# Antibody Fv mutations against B0R6T4

Target, UniProt B0R6T4: MARFGVDEAGKGPVLGSMFAAAVAGDPAAVPDGVADSKRLSADRRAELDDRVRASMRVGVAEVPVDRIDDPETDMNTLTVAAQADALGRVVADGMAGYVDAGDVNEQRFGRRVANRVAADVAVTAEHGADDEYDLVAAASIVAKVARDAHVDALAAAFDADIGSGYPSDSTTREFLAAYVREHGELPECARASWQTSRDALGAAEQSALDEF

Starting Fv, with heavy (HC) and light (LC) chains each numbered sequentially: VH: EVQLVESGGGLVKPGGSLRLSCAASGFTFSNAWMSWVRQAPGKGLEWVGRIKSKTDGGTTDYAAPVQGRFTISRDDSKNTLYLQMNSLKTEDTAVYYCTTDYGDYEWYFDLWGQGTLVTVSS VL: DVQMTQSPSSLSASVGDRVTITCRASQSISSYLSWYQQRPGKAPNLLIYKASSLQSGVPSRFSGSGSGTDFTLTISTLQPEDFATYYCQQSYSTPLTFGQGTKVEIK

The predicted pose of the binder on its target:
């Protein structure tokens, strides 16, 4: 019986896009090893992603920085929309499955996702769904691999070590600080609406004043 | 069994040095970012520092009170995390925990050791 | 550095009570907030990550909410094993910082 799982990656970073992924098919066809998704190396995730794509239907949706920075929306709404977009690429009427809930109210999150999918689907949203359901764990891997590839492409485009793109990564903050110091503005890959970006602009402005 | 076991704690005089070890088992240590967290007797938790996996650069970050005095290192062949503590002060007295982090850089500590007590006293 | 302030610092409650603990960050940390439980004489253990995601194996009576600067941990129906100290922790930026703790005691 065909089912689905949905997750996202890159909701939190200061650099680059967020990705949602949906995986649909027979749960028995899910490759072995997806259940440990949180502890996998990047190479192991890429290997499992290849296997998931070979045996399952996969949908991926990207939310770029300019959408994330749009003051008329918020990350919870964008997450719902991205999950629904990814899901809509792989489902048909009557399918049921699980999504990883990003909101305290699991039922509301699930309803919002279902309402944005054209097919008539039964969505159950749960916190930690990637720990409980192999299809959600598979979706988590696919989303993370898409995010990893995106970060690699950004690093190549800037010819720089940009780290993971997360605010807690000092390499990411060092890249941001150096870029702002050199160019007087954020790199295009930075989420301007985020505090880490504002802090980098503020720090560069203060350093320039101190040099007077 | 997934576990972390700290060792190397003890009594040391101010200005002294001590090296803590954390033995990991039951997971792929080389993929993990690792942290040290300490707790002074009767007090709250305080992050000490972290080390990334080697594939993510192997770099370290430290809290200001220990910067320049403490060094975090790892030996992936032995599944062991280390904390070298130099120029110890009485305010470094604490139980020291090693912890794991997920490689998604979301920095929550899902596995903790039992801790090892370091007492810095004259 | 991001400072984390918990409220209250301690509380007394009975089995069956609803308990709410708040955590406030000195600047926005988005959803990069986790909650830990520490029983006396034990190491901490993770309850909640990403502000609202329940760690595997944690009872559903625990829930987290909030984003930005204000976060809440709720225990819907307090159990005997829940008498412990609770800590929030931000992972938005280094240095990673904890709240000062909230001790939940039996009334």
């Amino acid at each position: 019986m065909a089912r689905f799982g949905v997750d996202e990656a890159g909701k939190g970073p200061v650099l680059g896009s967020m990705f949602a992924a949906a995986v649909a098919g027979d749960p028995a066809a899910v490759p072995d090893g997806v259940a440990d998704s949180k502890r996998l190396s990047a190479d192991r995730r890429a290997e499992l992603d290849d296997r998931v794509r070979a045996s399952m239907r996969v949908g991926v949706a990207e939310v770029p920085v300019d959408r994330i920075d749009d003051p008329e929306t918020d990350m919870n709404t964008l997450t719902v929309a991205a999950q629904a977009d990814a899901l809509g690429r792989v489902v048909a009427d009557g399918m049921a499955g699980y999504v990883d809930a990003g909101d305290v109210n699991e039922q509301r999150f699930g309803r919002r996702v279902a309402n944005r999918v054209a097919a008539d689907v039964a969505v159950t949203a749960e916190h930690g769904a990637d720990d409980e359901y192999d299809l959600v764990a598979a979706a988590s891997i696919v989303a993370k691999v898409a995010r990893d590839a995106h970060v690699d492409a950004l690093a190549a485009a800037f010819d720089a070590d940009i780290g993971s793109g997360y605010p807690s990564d000092s390499t990411t903050r060092e890249f941001l600080a150096a870029y702002v110091r050199e160019h007087g503005e954020l790199p295009e890959c930075a989420r301007a609406s985020w505090q880490t970006s504002r802090d980098a602009l503020g720090a560069a402005e203060q350093s320039a004043l101190d040099e007077f | 069994e997934v576990q972390l076991v700290e060792s190397g704690g003890g009594l040391v005089k101010p200005g002294g040095s001590l090296r803590l070890s954390c033995a990991a088992s039951g997971f792929t240590f080389s993929n993990a970012w690792m942290s040290w967290v300490r707790q002074a007797p009767g007090k709250g938790l305080e992050w000490v520092g972290r080390i990334k996996s080697k594939t993510d650069g192997g770099t370290t970050d430290y809290a200001a009170p220990v910067q320049g005095r403490f060094t975090i290192s790892r030996d992936d062949s032995k599944n062991t995390l280390y904390l070298q503590m130099n120029s110890l002060k009485t305010e470094d007295t604490a139980v020291y925990y090693c912890t794991t982090d997920y490689g998604d850089y979301e920095w929550y500590f899902d596995l903790w050791g039992q801790g090892t007590l370091v007492t810095v006293s004259s | 550095d991001v400072q984390m302030t918990q409220s209250p610092s301690s509380l007394s409650a009975s089995v069956g009570d609803r308990v709410t603990i708040t955590c406030r960050a000195s600047q926005s940390i988005s959803s990069y907030l986790s909650w830990y439980q520490q029983r006396p004489g034990k190491a901490p253990n993770l309850l909640i990550y990403k502000a609202s995601s329940l760690q595997s194996g944690v009872p559903s009576r625990f829930s987290g909410s909030g984003s930005g600067t204000d976060f809440t941990l709720t225990i819907s129906t307090l159990q005997p094993e829940d008498f412990a100290t609770y800590y929030c922790q931000q992972s938005y930026s280094t240095p990673l910082t904890f709240g000062q703790g909230t001790k939940v005691e039996i009334k």

All structures were model-generated, and the effects on binding were predicted from them rather than measured.

## HC T55Y + G103R + L111Y

The first design changed HC T55 in CDR-H2 and HC G103 and L111 in CDR-H3. Their original contacts were unknown, since the starting Fv could not be placed reliably. Predicted binding improved, making this the best design so far.

HC Y55 lay against target K11, G12 and M75. HC Y111 covered target V104 and hydrogen-bonded to N105, while HC R103 only grazed the surface. The tyrosines probably supplied useful packing area, although no mutation was tested alone.

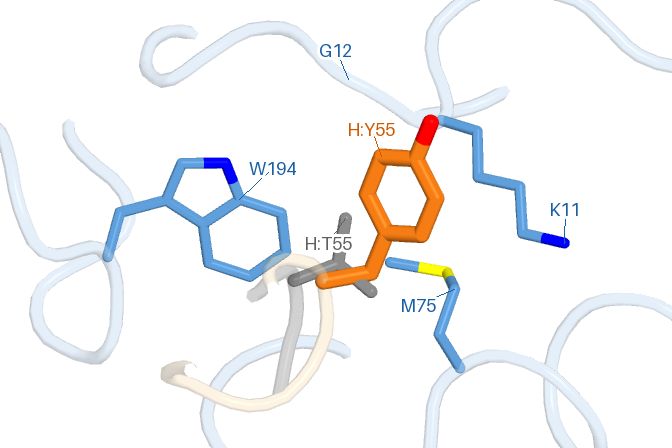
HC T55Y near target K11, G12, M75 and W194, with the old side chain overlaid in gray, the new one in orange and target residues in blue. These views use one predicted model apiece and draw its polar contacts as dashes; a bond that most other predictions lack is treated as absent in the text.

## HC N31D

In CDR-H1, HC N31 hydrogen-bonded to target K11 and, through its backbone, to target N76. Aspartate left predicted binding essentially unchanged and was not kept. A salt bridge to target K11 formed, perhaps offset by losing the N76 bond and the packing of HC Y102 against target D103.

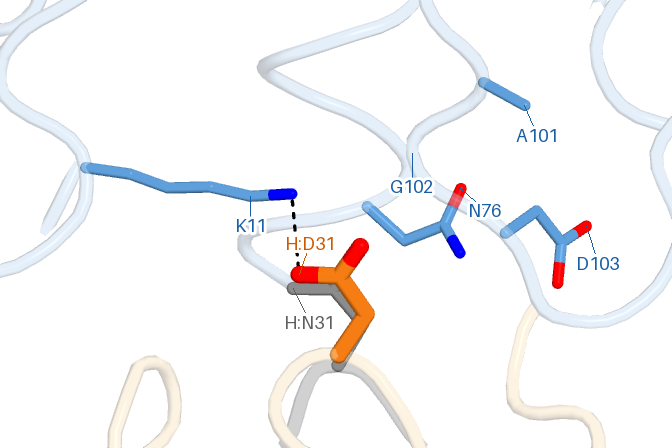
HC N31D with target K11, N76 and D103.

## HC Y55E + G57L + D104G

Before these mutations, HC Y55 rested on target K11, G12 and M75, the HC G57 backbone hydrogen-bonded to target R198, and HC D104 paired with target R112. The design was less likely to bind, by the model, and had no dependable placement. Losing the ring, the flexible glycine or the salt bridge could each have contributed.

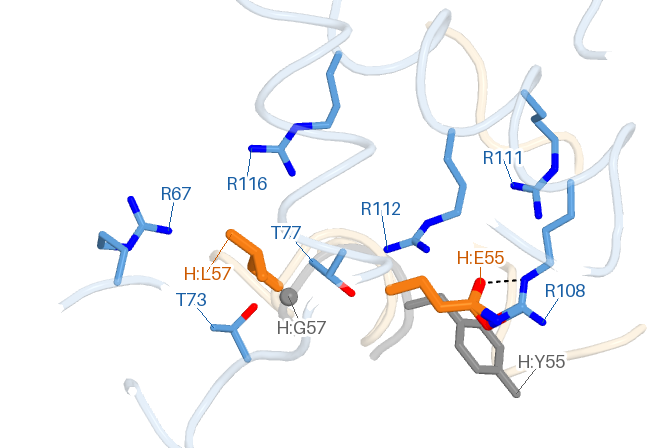
HC Y55E + G57L, with the old binder overlaid on the new pose, near target R67, T73, R108 and R112.

## HC N31D + R103Y

This design replaced HC N31, a partner of target K11 and N76, and HC R103, which brushed target D74, T77 and R112. Predicted binding was weaker, and the pose became uncertain. Since HC N31D alone had been neutral, the tyrosine or the combination was probably responsible.

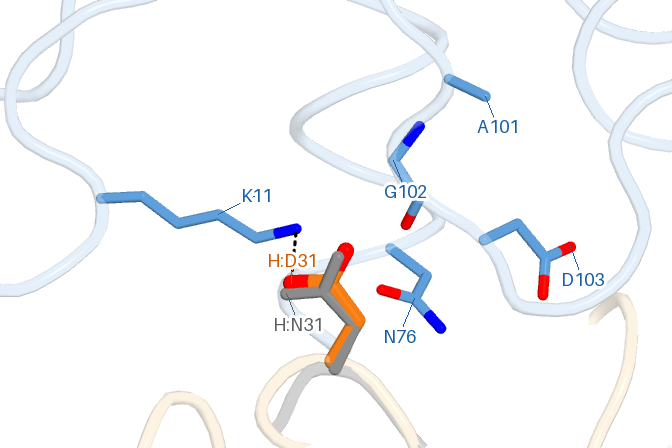
HC N31D beside target K11, N76 and G102.

## HC N31D + LC Y92N

Here the same mutation beside target K11 was joined by one at LC Y92, a CDR-L3 residue without persistent target contact. The pair was computed to be unfavorable. No reliable pose emerged, so contacts could not explain the loss.

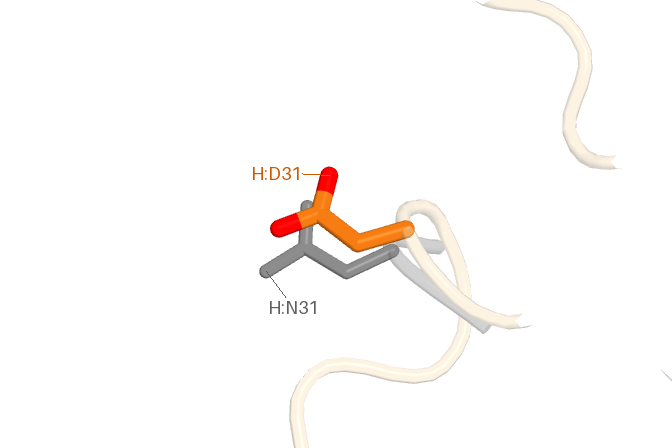
HC N31D, with the old binder overlaid on the new pose and no target residue near enough to draw.

## HC G58E + W107Y + Y108P + LC Q55E

HC G58 and W107 had no stable target contacts, HC Y108 skimmed target R108, and LC Q55 in CDR-L2 just reached target N105. With all four mutated, predicted binding was stronger, and this became the best design so far.

LC E55 hydrogen-bonded to target N105 and formed a salt bridge with R108. HC Y107 and P108 both packed against that arginine, and Y107 also hydrogen-bonded to target R112. HC E58 remained unengaged. Elsewhere, HC R103 gained a salt bridge to target D103, while HC Y102 let go of target R112. An acid and close-fitting rings plausibly suited this arginine-rich helix, though their contributions were not separated.

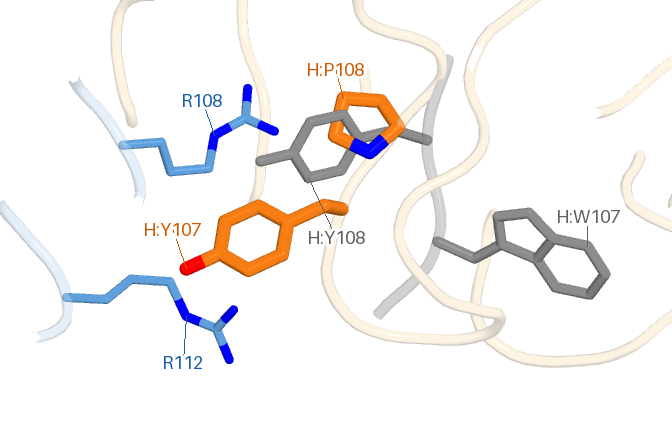
HC W107Y + Y108P, with the old binder overlaid on the new pose, beside target R108 and R112.

## HC N31D + LC Y32A

HC N31 still bonded to target K11 and N76, whereas LC Y32 in CDR-L1 had no regular partner on the target. Mutating both was predicted to impair binding. HC D31 and D104 gained salt bridges, but the links from HC R103 to target D103 and from HC Y107 to target R112 weakened. Removing the LC ring may have shifted CDR-H3.

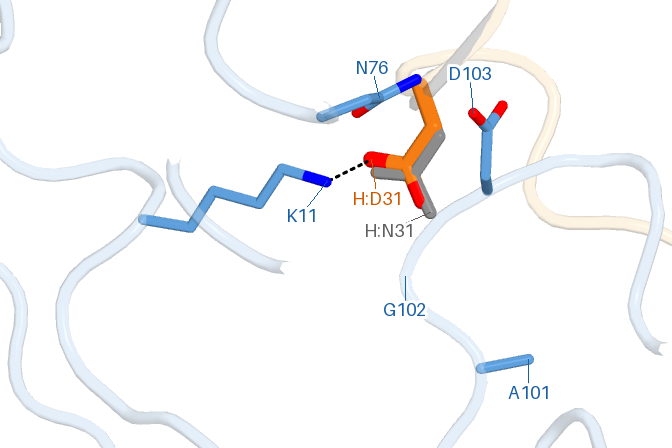
HC N31D among target K11, N76, A101 and D103.

## HC Y102W + LC K50D

HC Y102 in CDR-H3 lay across target D103, V104 and N105, hydrogen-bonding to the N105 backbone. LC K50 made no lasting target contact. Predicted binding stayed about level after both changes, so the best design so far stood.

HC W102 hydrogen-bonded to target D103 and packed against R108, while HC R103 traded its bridge to target D103 for backbone atoms of target P71 and E72. Gains and losses apparently balanced.

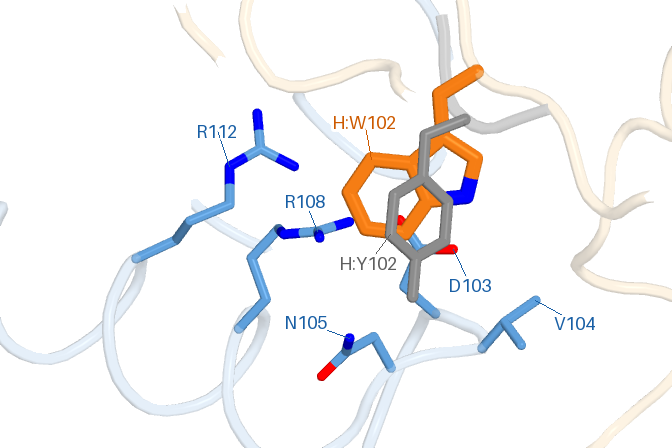
HC Y102W with target D103, V104, N105 and R108.

## HC N31D + R103Y

This pair returned in a new setting: HC N31 had the same partners, but HC R103 now formed salt bridges with target D74 and D103, close to the like-charged target R112. Predicted binding was reduced. HC Y103 packed into the site and hydrogen-bonded to target D103 and R112, and HC D31 paired with target K11. A neutral ring probably could not replace a positive charge between two acids.

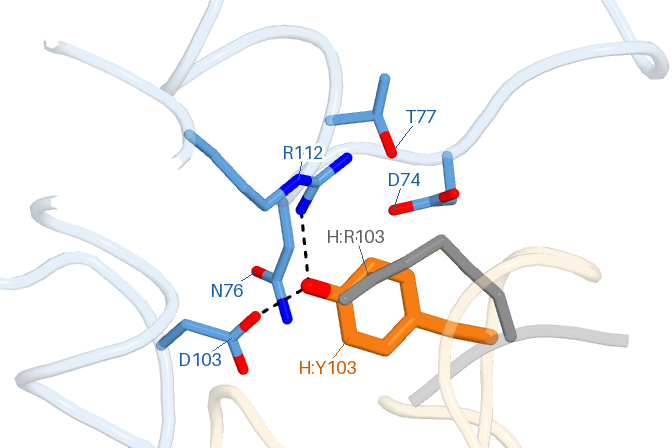
HC R103Y amid target D74, N76, D103 and R112.

## HC Y102W + P108W + LC S56Y

HC Y102 covered target D103 to N105, HC P108 touched target R108, and LC S56 hydrogen-bonded to target Q107. Enlarging all three made the design far less likely to bind, by the model. It could not be placed with confidence, possibly because the added bulk crowded the helix.

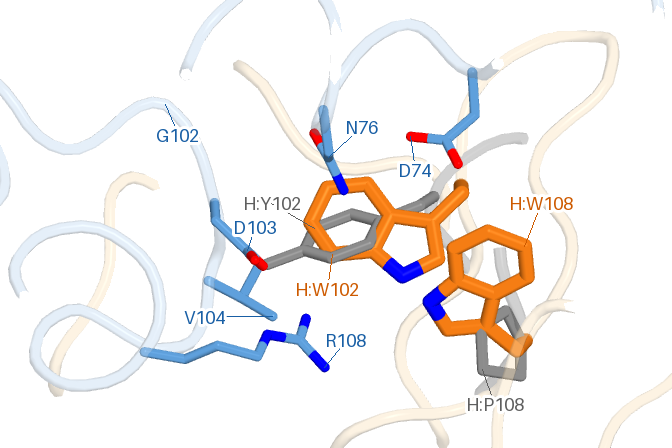
HC Y102W + P108W, with the old binder overlaid on the new pose, near target D74, D103, V104 and R108.

## HC T28R + D101E + Y105E + LC K50D

HC T28 in CDR-H1 made only glancing contact with target H127, and HC D101, HC Y105 and LC K50 had no consistent target partners. These mutations were computed to be favorable and were carried forward as the best design so far.

HC R28 formed salt bridges with target D100 and D130, while the three new acids stayed unengaged. Around target R112, HC Y102 and D104 took over from HC Y107. A long, positive side chain reaching an acidic patch was the most direct explanation, but the other mutations may have helped shape the loops.

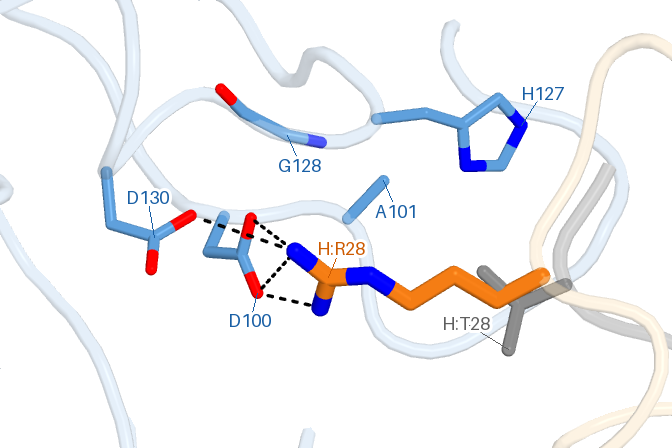
HC T28R with target D100, H127 and D130.

## HC N31D

HC N31, still hydrogen-bonded to target K11 and N76, was again mutated alone. Predicted binding was probably weaker. HC D31 gained its salt bridge to target K11, but HC R28 lost target D130 and sat near that positive lysine. The new acid may have disturbed the arginine's placement.

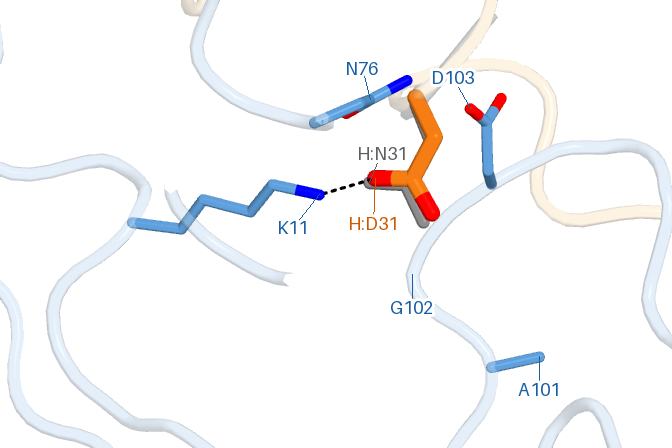
HC N31D alongside target K11, N76 and G102.

## HC Y102W + LC S91A

By now HC Y102 nestled among target D103, N105, R108 and R112 and hydrogen-bonded to the target F109 backbone. LC S91 had no sustained target contact. Replacing both sharply reduced predicted binding. HC W102 kept the packing but not the backbone bond, and LC E55 lost its bond to target N105, suggesting that packing alone was insufficient.

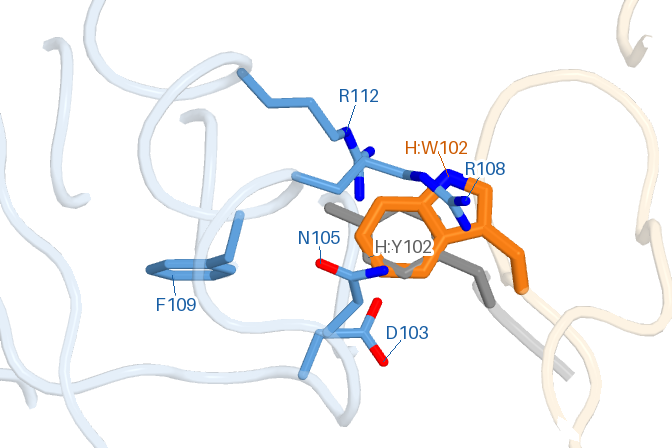
HC Y102W near target D103, R108, F109 and R112.

## HC Y102W

HC Y102, with those same contacts, was then changed by itself. Predicted binding was again much weaker, so the loss did not require LC S91A. HC W102 hydrogen-bonded to target D103 instead of F109, and LC E55 and S56 lost their bonds to target N105 and Q107.

Tryptophan had been tolerated earlier alongside LC K50D, when the tyrosine sat differently. The site now seemed to need tyrosine's smaller ring and hydroxyl.

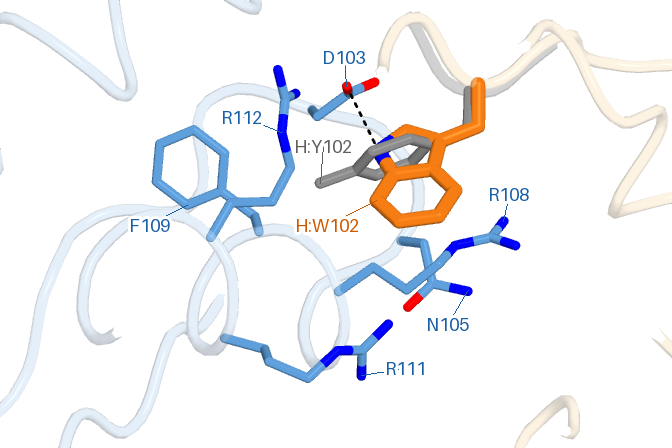
HC Y102W surrounded by target D103, N105, R108, F109 and R112.

## HC T100I

HC T100, at the base of CDR-H3, rested against target V104. Isoleucine there was predicted to impair binding. It preserved that contact, but HC F27 lost target H127, HC R28 lost its bridge to target D130, and HC Y102 came off target N105. The larger, nonpolar side chain may have displaced the neighboring loops.

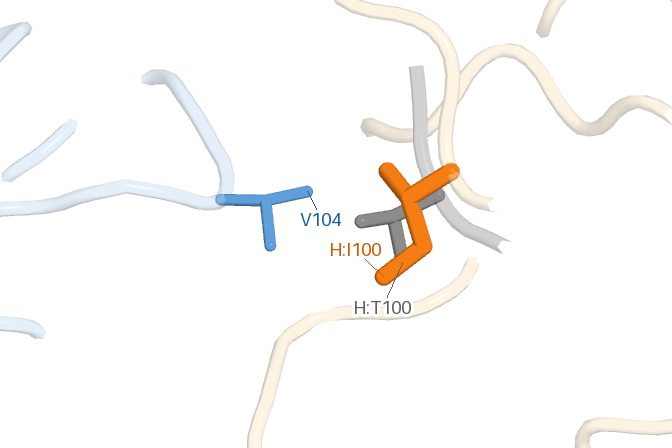
HC T100I beside target V104.

## The resulting Fv

The best design overall carried HC T28R + T55Y + G58E + D101E + G103R + Y105E + W107Y + Y108P + L111Y and LC K50D + Q55E. Its predicted binding was far stronger than that of the starting Fv, with moderate confidence in the modelled interface.

Final sequence: VH: EVQLVESGGGLVKPGGSLRLSCAASGFRFSNAWMSWVRQAPGKGLEWVGRIKSKYDGETTDYAAPVQGRFTISRDDSKNTLYLQMNSLKTEDTAVYYCTTEYRDEEYPFDYWGQGTLVTVSS VL: DVQMTQSPSSLSASVGDRVTITCRASQSISSYLSWYQQRPGKAPNLLIYDASSLESGVPSRFSGSGSGTDFTLTISTLQPEDFATYYCQQSYSTPLTFGQGTKVEIK

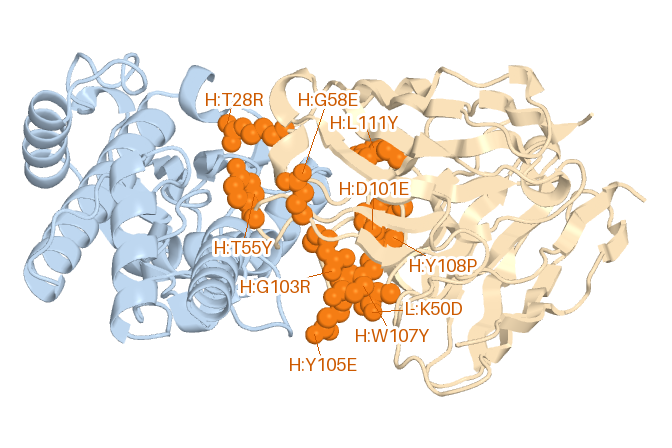
The whole final complex, with the target pale blue, the binder pale orange and side chains that differ from the start as orange spheres.

## What the predictions favored

The predictions favored matching charge patch by patch. Arginine at HC 28 met target D100 and D130, and arginine at HC 103 met target D74. Acids at HC 104, HC 110 and LC 55 faced target R108 and R112.

Tyrosines supplied much of the packing: HC Y55 on target K11, G12, M75 and W194, HC Y111 on target V104 and N105, and HC Y102 and LC Y49 along the arginine-rich helix. Small residues completed the fit, with HC N31, HC G57 and LC S56 providing hydrogen bonds and HC T100 touching target V104.

In this interface, the predictions argued against extra bulk at HC 100 or 102, and aspartate at HC 31 never helped despite its salt bridge. Combinations that removed HC Y55, HC R103, LC Y32 or LC Y92 were also computed to be unfavorable, even though those LC tyrosines had no stable contact with the target.